Scientist: How can a binder cover small, nonpolar side chains on exposed strands while also satisfying the polar groups and arginines around them? That is the problem posed by this Roadblock/LAMTOR2 domain-containing protein from Actinoalloteichus.

The target sequence is MTASCAAAVSVHTATGGSFTLVLVANRSAGSVSLACRGRGFASFASREAGLLLRTVTTERPSATTTFNVIDRARQTGQLRVTVLGPRAIMQVAVGNLVLQRFIVPDRATLATATARVVDHLAEARSA

The starting minibinder, with 64 residues in two helices, is SKELKELKFAQNELSEDYETMKFMKERGEKGEEANEASESFMKSMAKFLKALRKAIIELIKEQQ

Co-folded model of the target and the binder:
């Protein structure tokens, strides 16, 4: 178990550009932060990380979950995660301003990454 | 205090940006995403130092 926990997920835009989504566990804050192309843009608590995990591991052919996140201007926003078969679509918005929107072509990779950061945060609380 | 809360937020952002940059370096990333992560870290460091200065000033005022 490393002193820090981060995981990468390959994502792309609707037009096909590929980039890296990084999830970082922040034990001090009890949260997960998201970085897109190296830039942090949102964070959410461990409870919401658990909701994300349950959503992207669903057995249903489609599902949508929306939960609160905090952006880098400390505004409350919404992360909407839509599962469509093997894919997930993620959108983070504050009010009417979309900060990020991307497609995860293989939601299993997001599930693995999310599980790692959830487990890392859970170990800190119980250990 | 308001200044200490701002400092904690800045510290969290700095830590997250540091870990992102470190992770990308460990993966061998050298392109635009890695450069962006380094730039984000430097901006977060500047924000943290500014917040720290303000918190120190307020602490000095409280001692007077």
């Amino acid at each position: 178990m490393t002193a820090s926990c981060a995981a990468a997920v390959s994502v792309h835009t609707a037009t096909g550009g590929s980039f890296t989504l990084v999830l970082v566990a922040n034990r001090s804050a009890g949260s997960v932060s998201l970085a897109c192309r190296g830039r942090g843009f949102a964070s959410f608590a461990s409870r919401e990380a658990g909701l994300l995990l349950r959503t992207v591991t669903t057995e249903r052919p489609s599902a949508t979950t929306t939960f609160n996140v905090i952006d880098r201007a400390r505004q409350t926003g919404q992360l909407r995660v839509t599962v469509l078969g093997p894919r997930a679509i993620m959108q983070v918005a504050v009010g009417n301003l979309v900060l990020q929107r991307f497609i995860v072509p293989d939601r299993a990779t997001l599930a693995t990454a999310t599980a790692r950061v959830v487990d890392h945060l859970a170990e800190a609380r119980s250990a | 205090s308001k200044e200490l809360k701002e400092l904690k937020f800045a510290q969290n952002e700095l830590s997250e940006d540091y870990e992102t940059m470190k992770f990308m370096k460990e993966r061998g990333e050298k392109g635009e995403e890695a450069n962006e992560a380094s730039e984000s870290f430097m901006k977060s460091m500047a924000k943290f130092l500014k917040a720290l200065r303000k918190a120190i000033i307020e602490l000095i005022k409280e001692q007077q």

Colleague: The structures and binding effects are all computed estimates, which experiments would have to confirm.

Scientist: What happens with K to L at position 22 and E to Y at position 36 of the binder?

Colleague: The modelled interface deteriorates sharply. Position 22 makes no lasting target contact either way. Y36 rests against target R37 and R39 but gives up glutamate's salt bridge to R39. That may contribute, though the swaps cannot be separated.

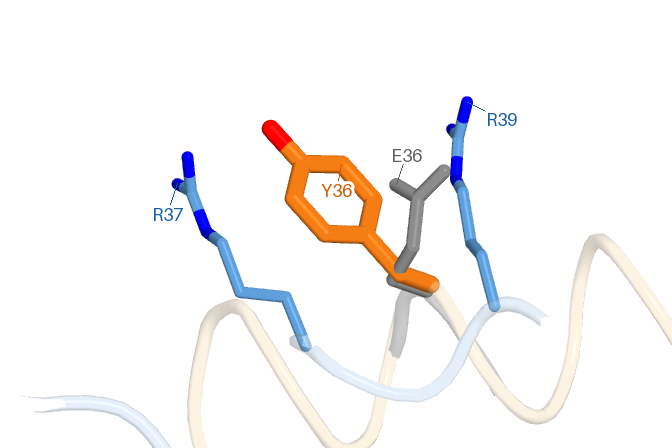
E to Y at position 36 beside target R37 and R39, with the old side chain gray, the new orange and target residues blue. Here and below, any dashes link polar atoms that lie close in one sampled model; the description keeps to bonds found in a majority of the models.

Scientist: And N to L at position 12, F to A at 23 and E to Y at 36?

Colleague: There is a large deterioration, with no reliable modelled pose. Binder N12 only grazes the target, but F23 covers target A6, A7, A8 and V22. Losing that ring and E36's salt bridge could both matter.

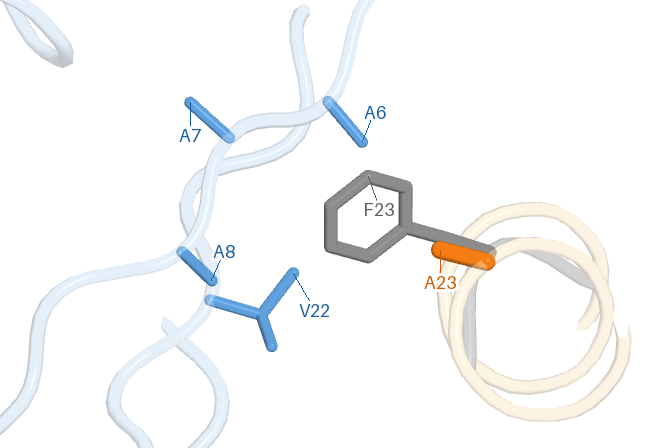
F to A at position 23, overlaid on the earlier pose, with target A6, A7, A8 and V22.

Scientist: What about A to L at position 37, in the second helix?

Colleague: The modelled interface deteriorates. Leucine still touches target G38, but binder T20 loses that contact, and binder E33 loses target F19 and its hydrogen bond to target T20's backbone. The extra bulk probably displaces its neighbours.

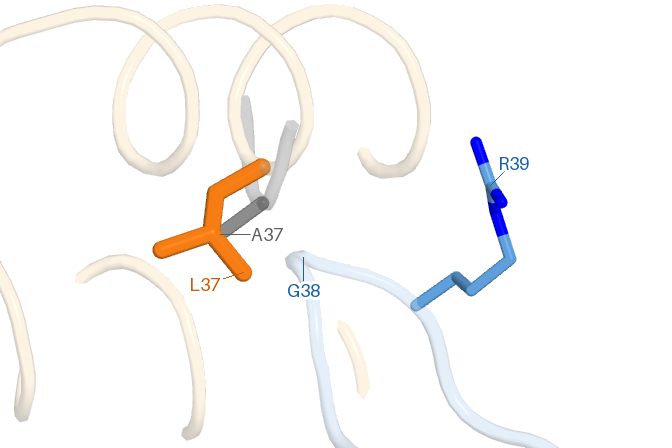
A to L at position 37, near target G38 and R39.

Scientist: And E to M at position 16, in the first helix?

Colleague: The modelled interface deteriorates greatly, leaving the binder's placement uncertain. E16 hydrogen-bonds to target N26, touches S33 and pairs with R72. Methionine has no carboxylate, so it probably suits this polar spot poorly.

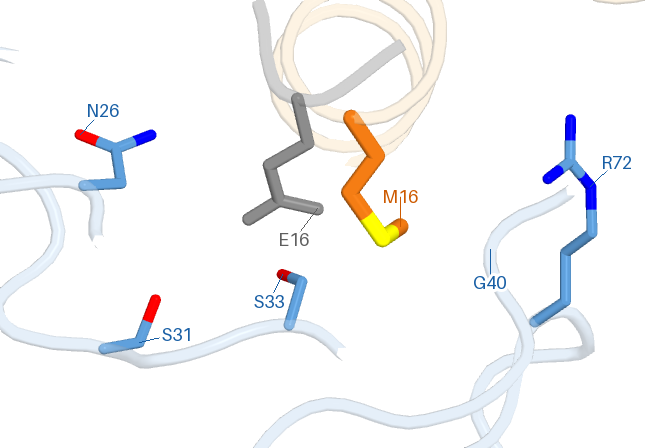
E to M at position 16, with target N26, S33 and R72.

Scientist: What does E to D at position 16 do?

Colleague: It improves the modelled interface, making this candidate the best design so far. Aspartate keeps the contacts with target N26 and S33. Its salt bridge to target R72 goes, while binder S44 gains a hydrogen bond to that arginine. The shorter side chain may fit more comfortably.

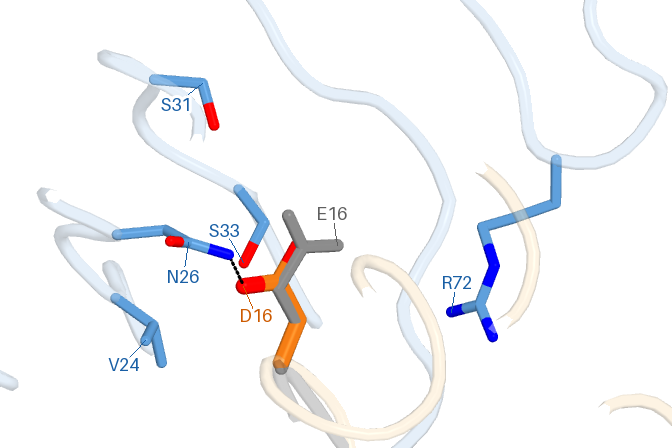
E to D at position 16, with target N26, S33 and R72.

Scientist: Building on that, what about Q to N at position 63?

Colleague: The modelled interface is essentially unchanged, and Q63 stays. Neither amide, at the far end of the second helix, holds a target contact.

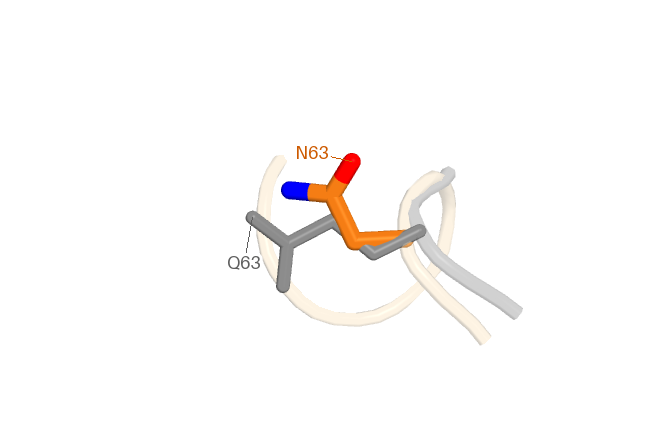
Q to N at position 63, with no target residue near enough to draw.

Scientist: Suppose we combine D to S at position 17 with E to K at 29?

Colleague: The modelled interface deteriorates severely, and no dependable pose emerges. Serine cannot replace D17's salt bridge to target R72, while the other swap reverses a loop charge that only brushes target T20. I suspect the salt bridge, but neither swap is isolated.

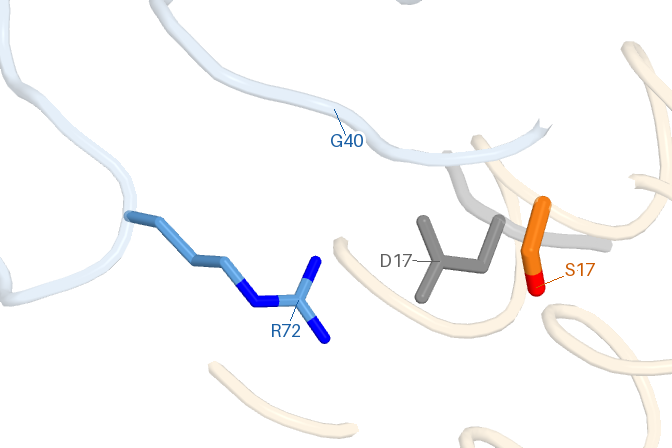
D to S at position 17, near target G40 and R72.

Scientist: And E to D at position 36?

Colleague: The modelled interface holds about level, so the swap is not kept. D36 pairs with target R37 as well as R39, and binder M24 settles against target V22, but binder S44 loses its bond to R72. These changes may offset each other.

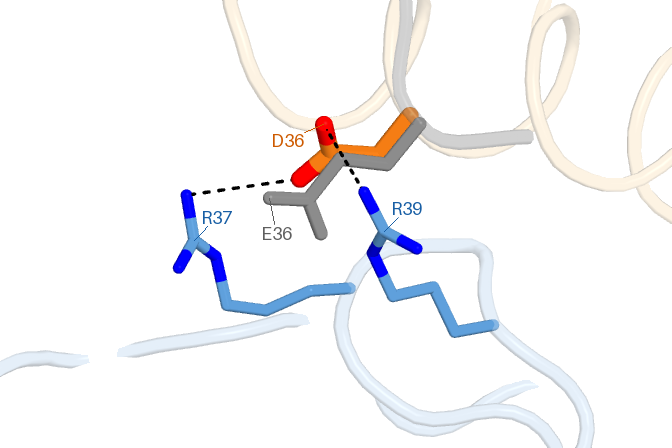
E to D at position 36, beside target R37 and R39.

Scientist: How about M to Y at position 24 with E to N at 36?

Colleague: The modelled interface improves, and both swaps carry forward. Y24 lies against target V22 and G38, which methionine hardly reaches. N36 trades the salt bridge for hydrogen bonds to target R39 and the backbone of R37, and touches G38. Together these apparently outweigh lost contacts from binder T20, F23 and S44 to target V22, A7 and R72, respectively.

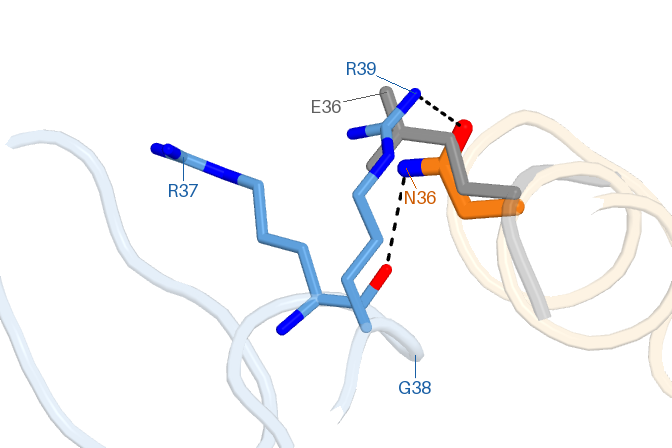
E to N at position 36, with target R37, G38 and R39.

Scientist: What comes of F to D at position 9, T to V at 20 and Y to F at 24?

Colleague: This candidate improves the modelled interface and becomes the best design so far. Where F9 simply touches target R74, D9 forms a salt bridge, as binder E6 loses its own. V20 adds target A35 to its G38 contact, F24 adds target T20, and binder D16 gains a hydrogen bond to S33. Shedding hydroxyls plausibly suits this largely nonpolar patch, but no single swap can take the credit.

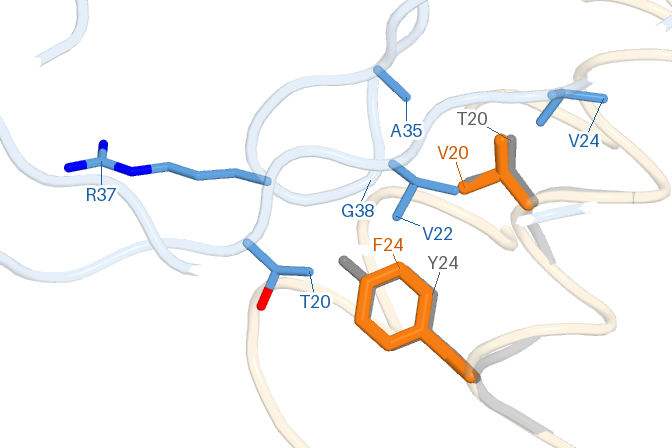
Y to F at position 24 and T to V at 20, with target T20, V22, A35 and G38.

Scientist: And N to Q at position 36?

Colleague: Here the modelled interface deteriorates. Glutamine touches target R39 but loses asparagine's hydrogen bonds, suggesting that the extra carbon misplaces the amide. Binder K8 also loses its bond to target S28, and F24 its contact with target G38.

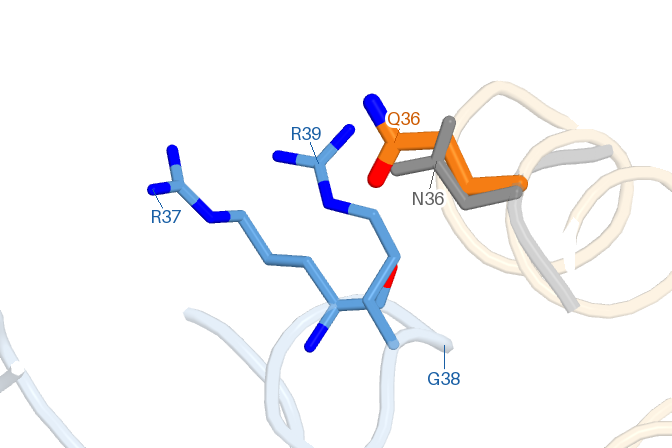
N to Q at position 36, beside target R37, G38 and R39.

Scientist: What about K to I at position 8 with D to K at 16?

Colleague: The modelled interface deteriorates heavily. I8 cannot keep lysine's hydrogen bond to target S28. K16 still touches target S33 but bonds to neither it nor N26, and binder N12 and E13 lose packing against target A29 and R72. Lost hydrogen bonds and the charge reversal could each contribute.

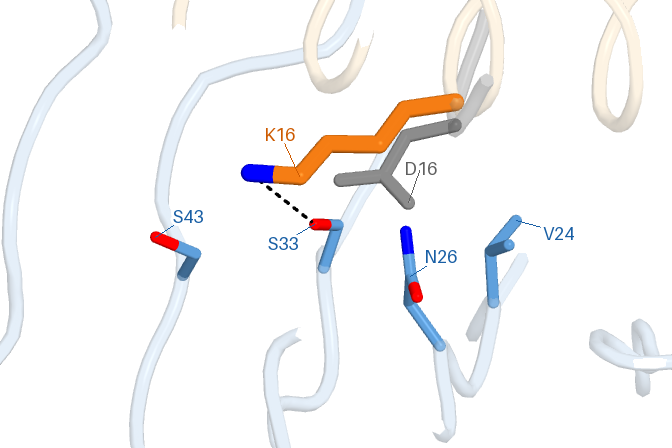
D to K at position 16, near target N26 and S33.

Scientist: Take S to Y at position 15, D to T at 16 and F to T at 24. What follows?

Colleague: Deterioration of the modelled interface. Y15 bonds to target A25's backbone and leans on N26, which serine only skims. However, T16 keeps target S33 without N26, T24 loses the ring's contacts, and binder E33 loses its hydrogen bonds to target T20. The losses seem to dominate, despite a new bond from binder N12 to N26.

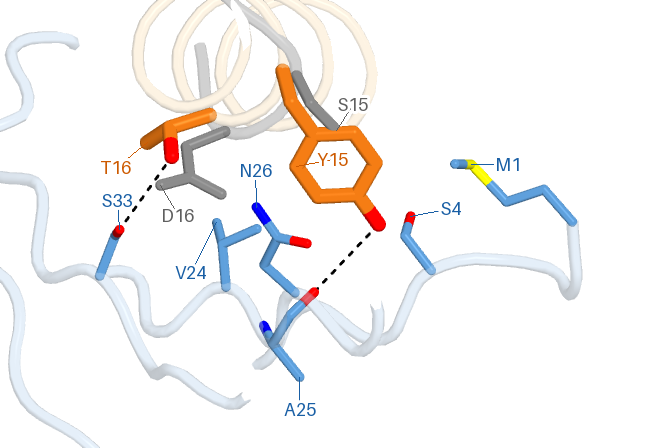
D to T at position 16 and S to Y at 15, with target A25, N26 and S33.

Scientist: And N to D at position 36?

Colleague: The modelled interface deteriorates with this swap. D36 gains a salt bridge to target R39 but loses the bond to R37's backbone, perhaps because aspartate cannot donate a hydrogen bond. The binder's K8 and F24 again let go of target S28 and G38.

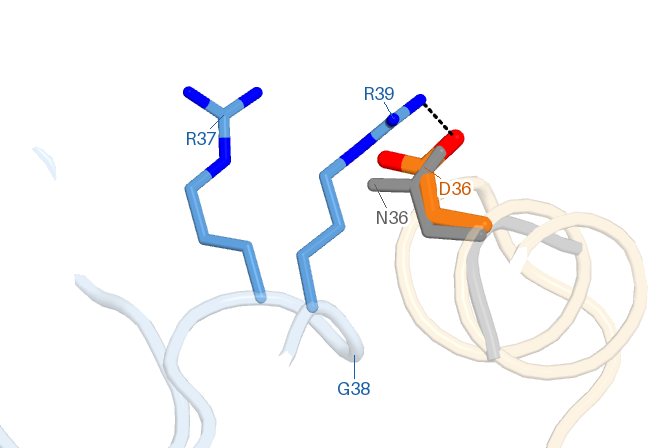
N to D at position 36, with target R37, G38 and R39.

Scientist: What of E to I at position 33 plus A to I at 37?

Colleague: The modelled interface deteriorates steeply, with no trustworthy placement. Isoleucine's side chain cannot reproduce E33's hydrogen bonds to target T20, and at 37 it may crowd target G38. Either could be responsible.

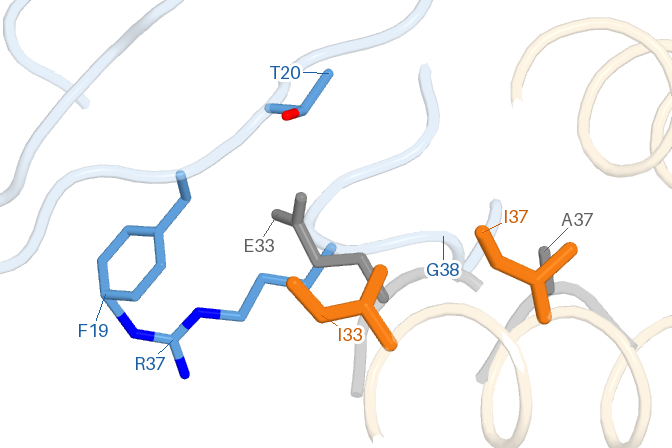
E to I at position 33 and A to I at 37, overlaid on the earlier pose, with target F19, T20, R37 and G38.

Scientist: And E to R at position 19?

Colleague: The modelled interface is much the same, so E19 stays. Both side chains lie against target S4 and V24, and arginine adds A6. Charge seems to matter little here.

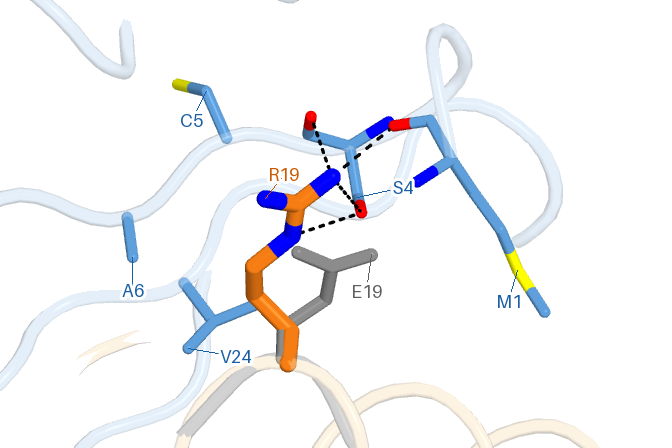
E to R at position 19, near target S4, A6 and V24.

Scientist: Which design comes out best overall?

Colleague: The candidate carrying D9, D16, V20, F24 and N36. Its modelled interface improves greatly over the start and is confidently predicted.

Its sequence is SKELKELKDAQNELSDDYEVMKFFKERGEKGEEANNASESFMKSMAKFLKALRKAIIELIKEQQ

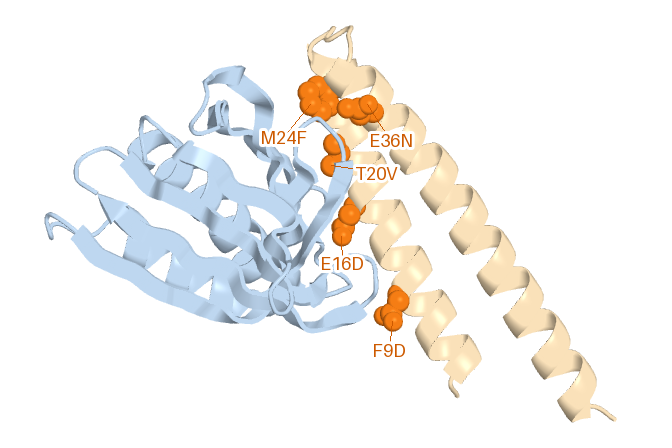
The final complex, with the target pale blue, the binder pale orange and side chains that differ from the start as orange spheres.

Scientist: So what does this target want from a binder?

Colleague: The predictions favor a nonpolar centre, with binder V20, F23 and F24 covering target A8, V22, A35 and G38. Around it, acidic D9, E13 and D17 meet target R74 and R72, binder E39 pairs with R39, and E33 hydrogen-bonds to target T20. Those preferences rest on contacts and combined swaps.

Single swaps give firmer support for a short carboxylate at binder position 16, facing target N26 and S33, a short amide at 36, reaching target R37's backbone, and a small residue at 37, against target G38. The predictions argue against removing the central aromatic rings, placing a nonpolar chain at 16, adding bulk at 37, or assuming that a nearby arginine always calls for an acid.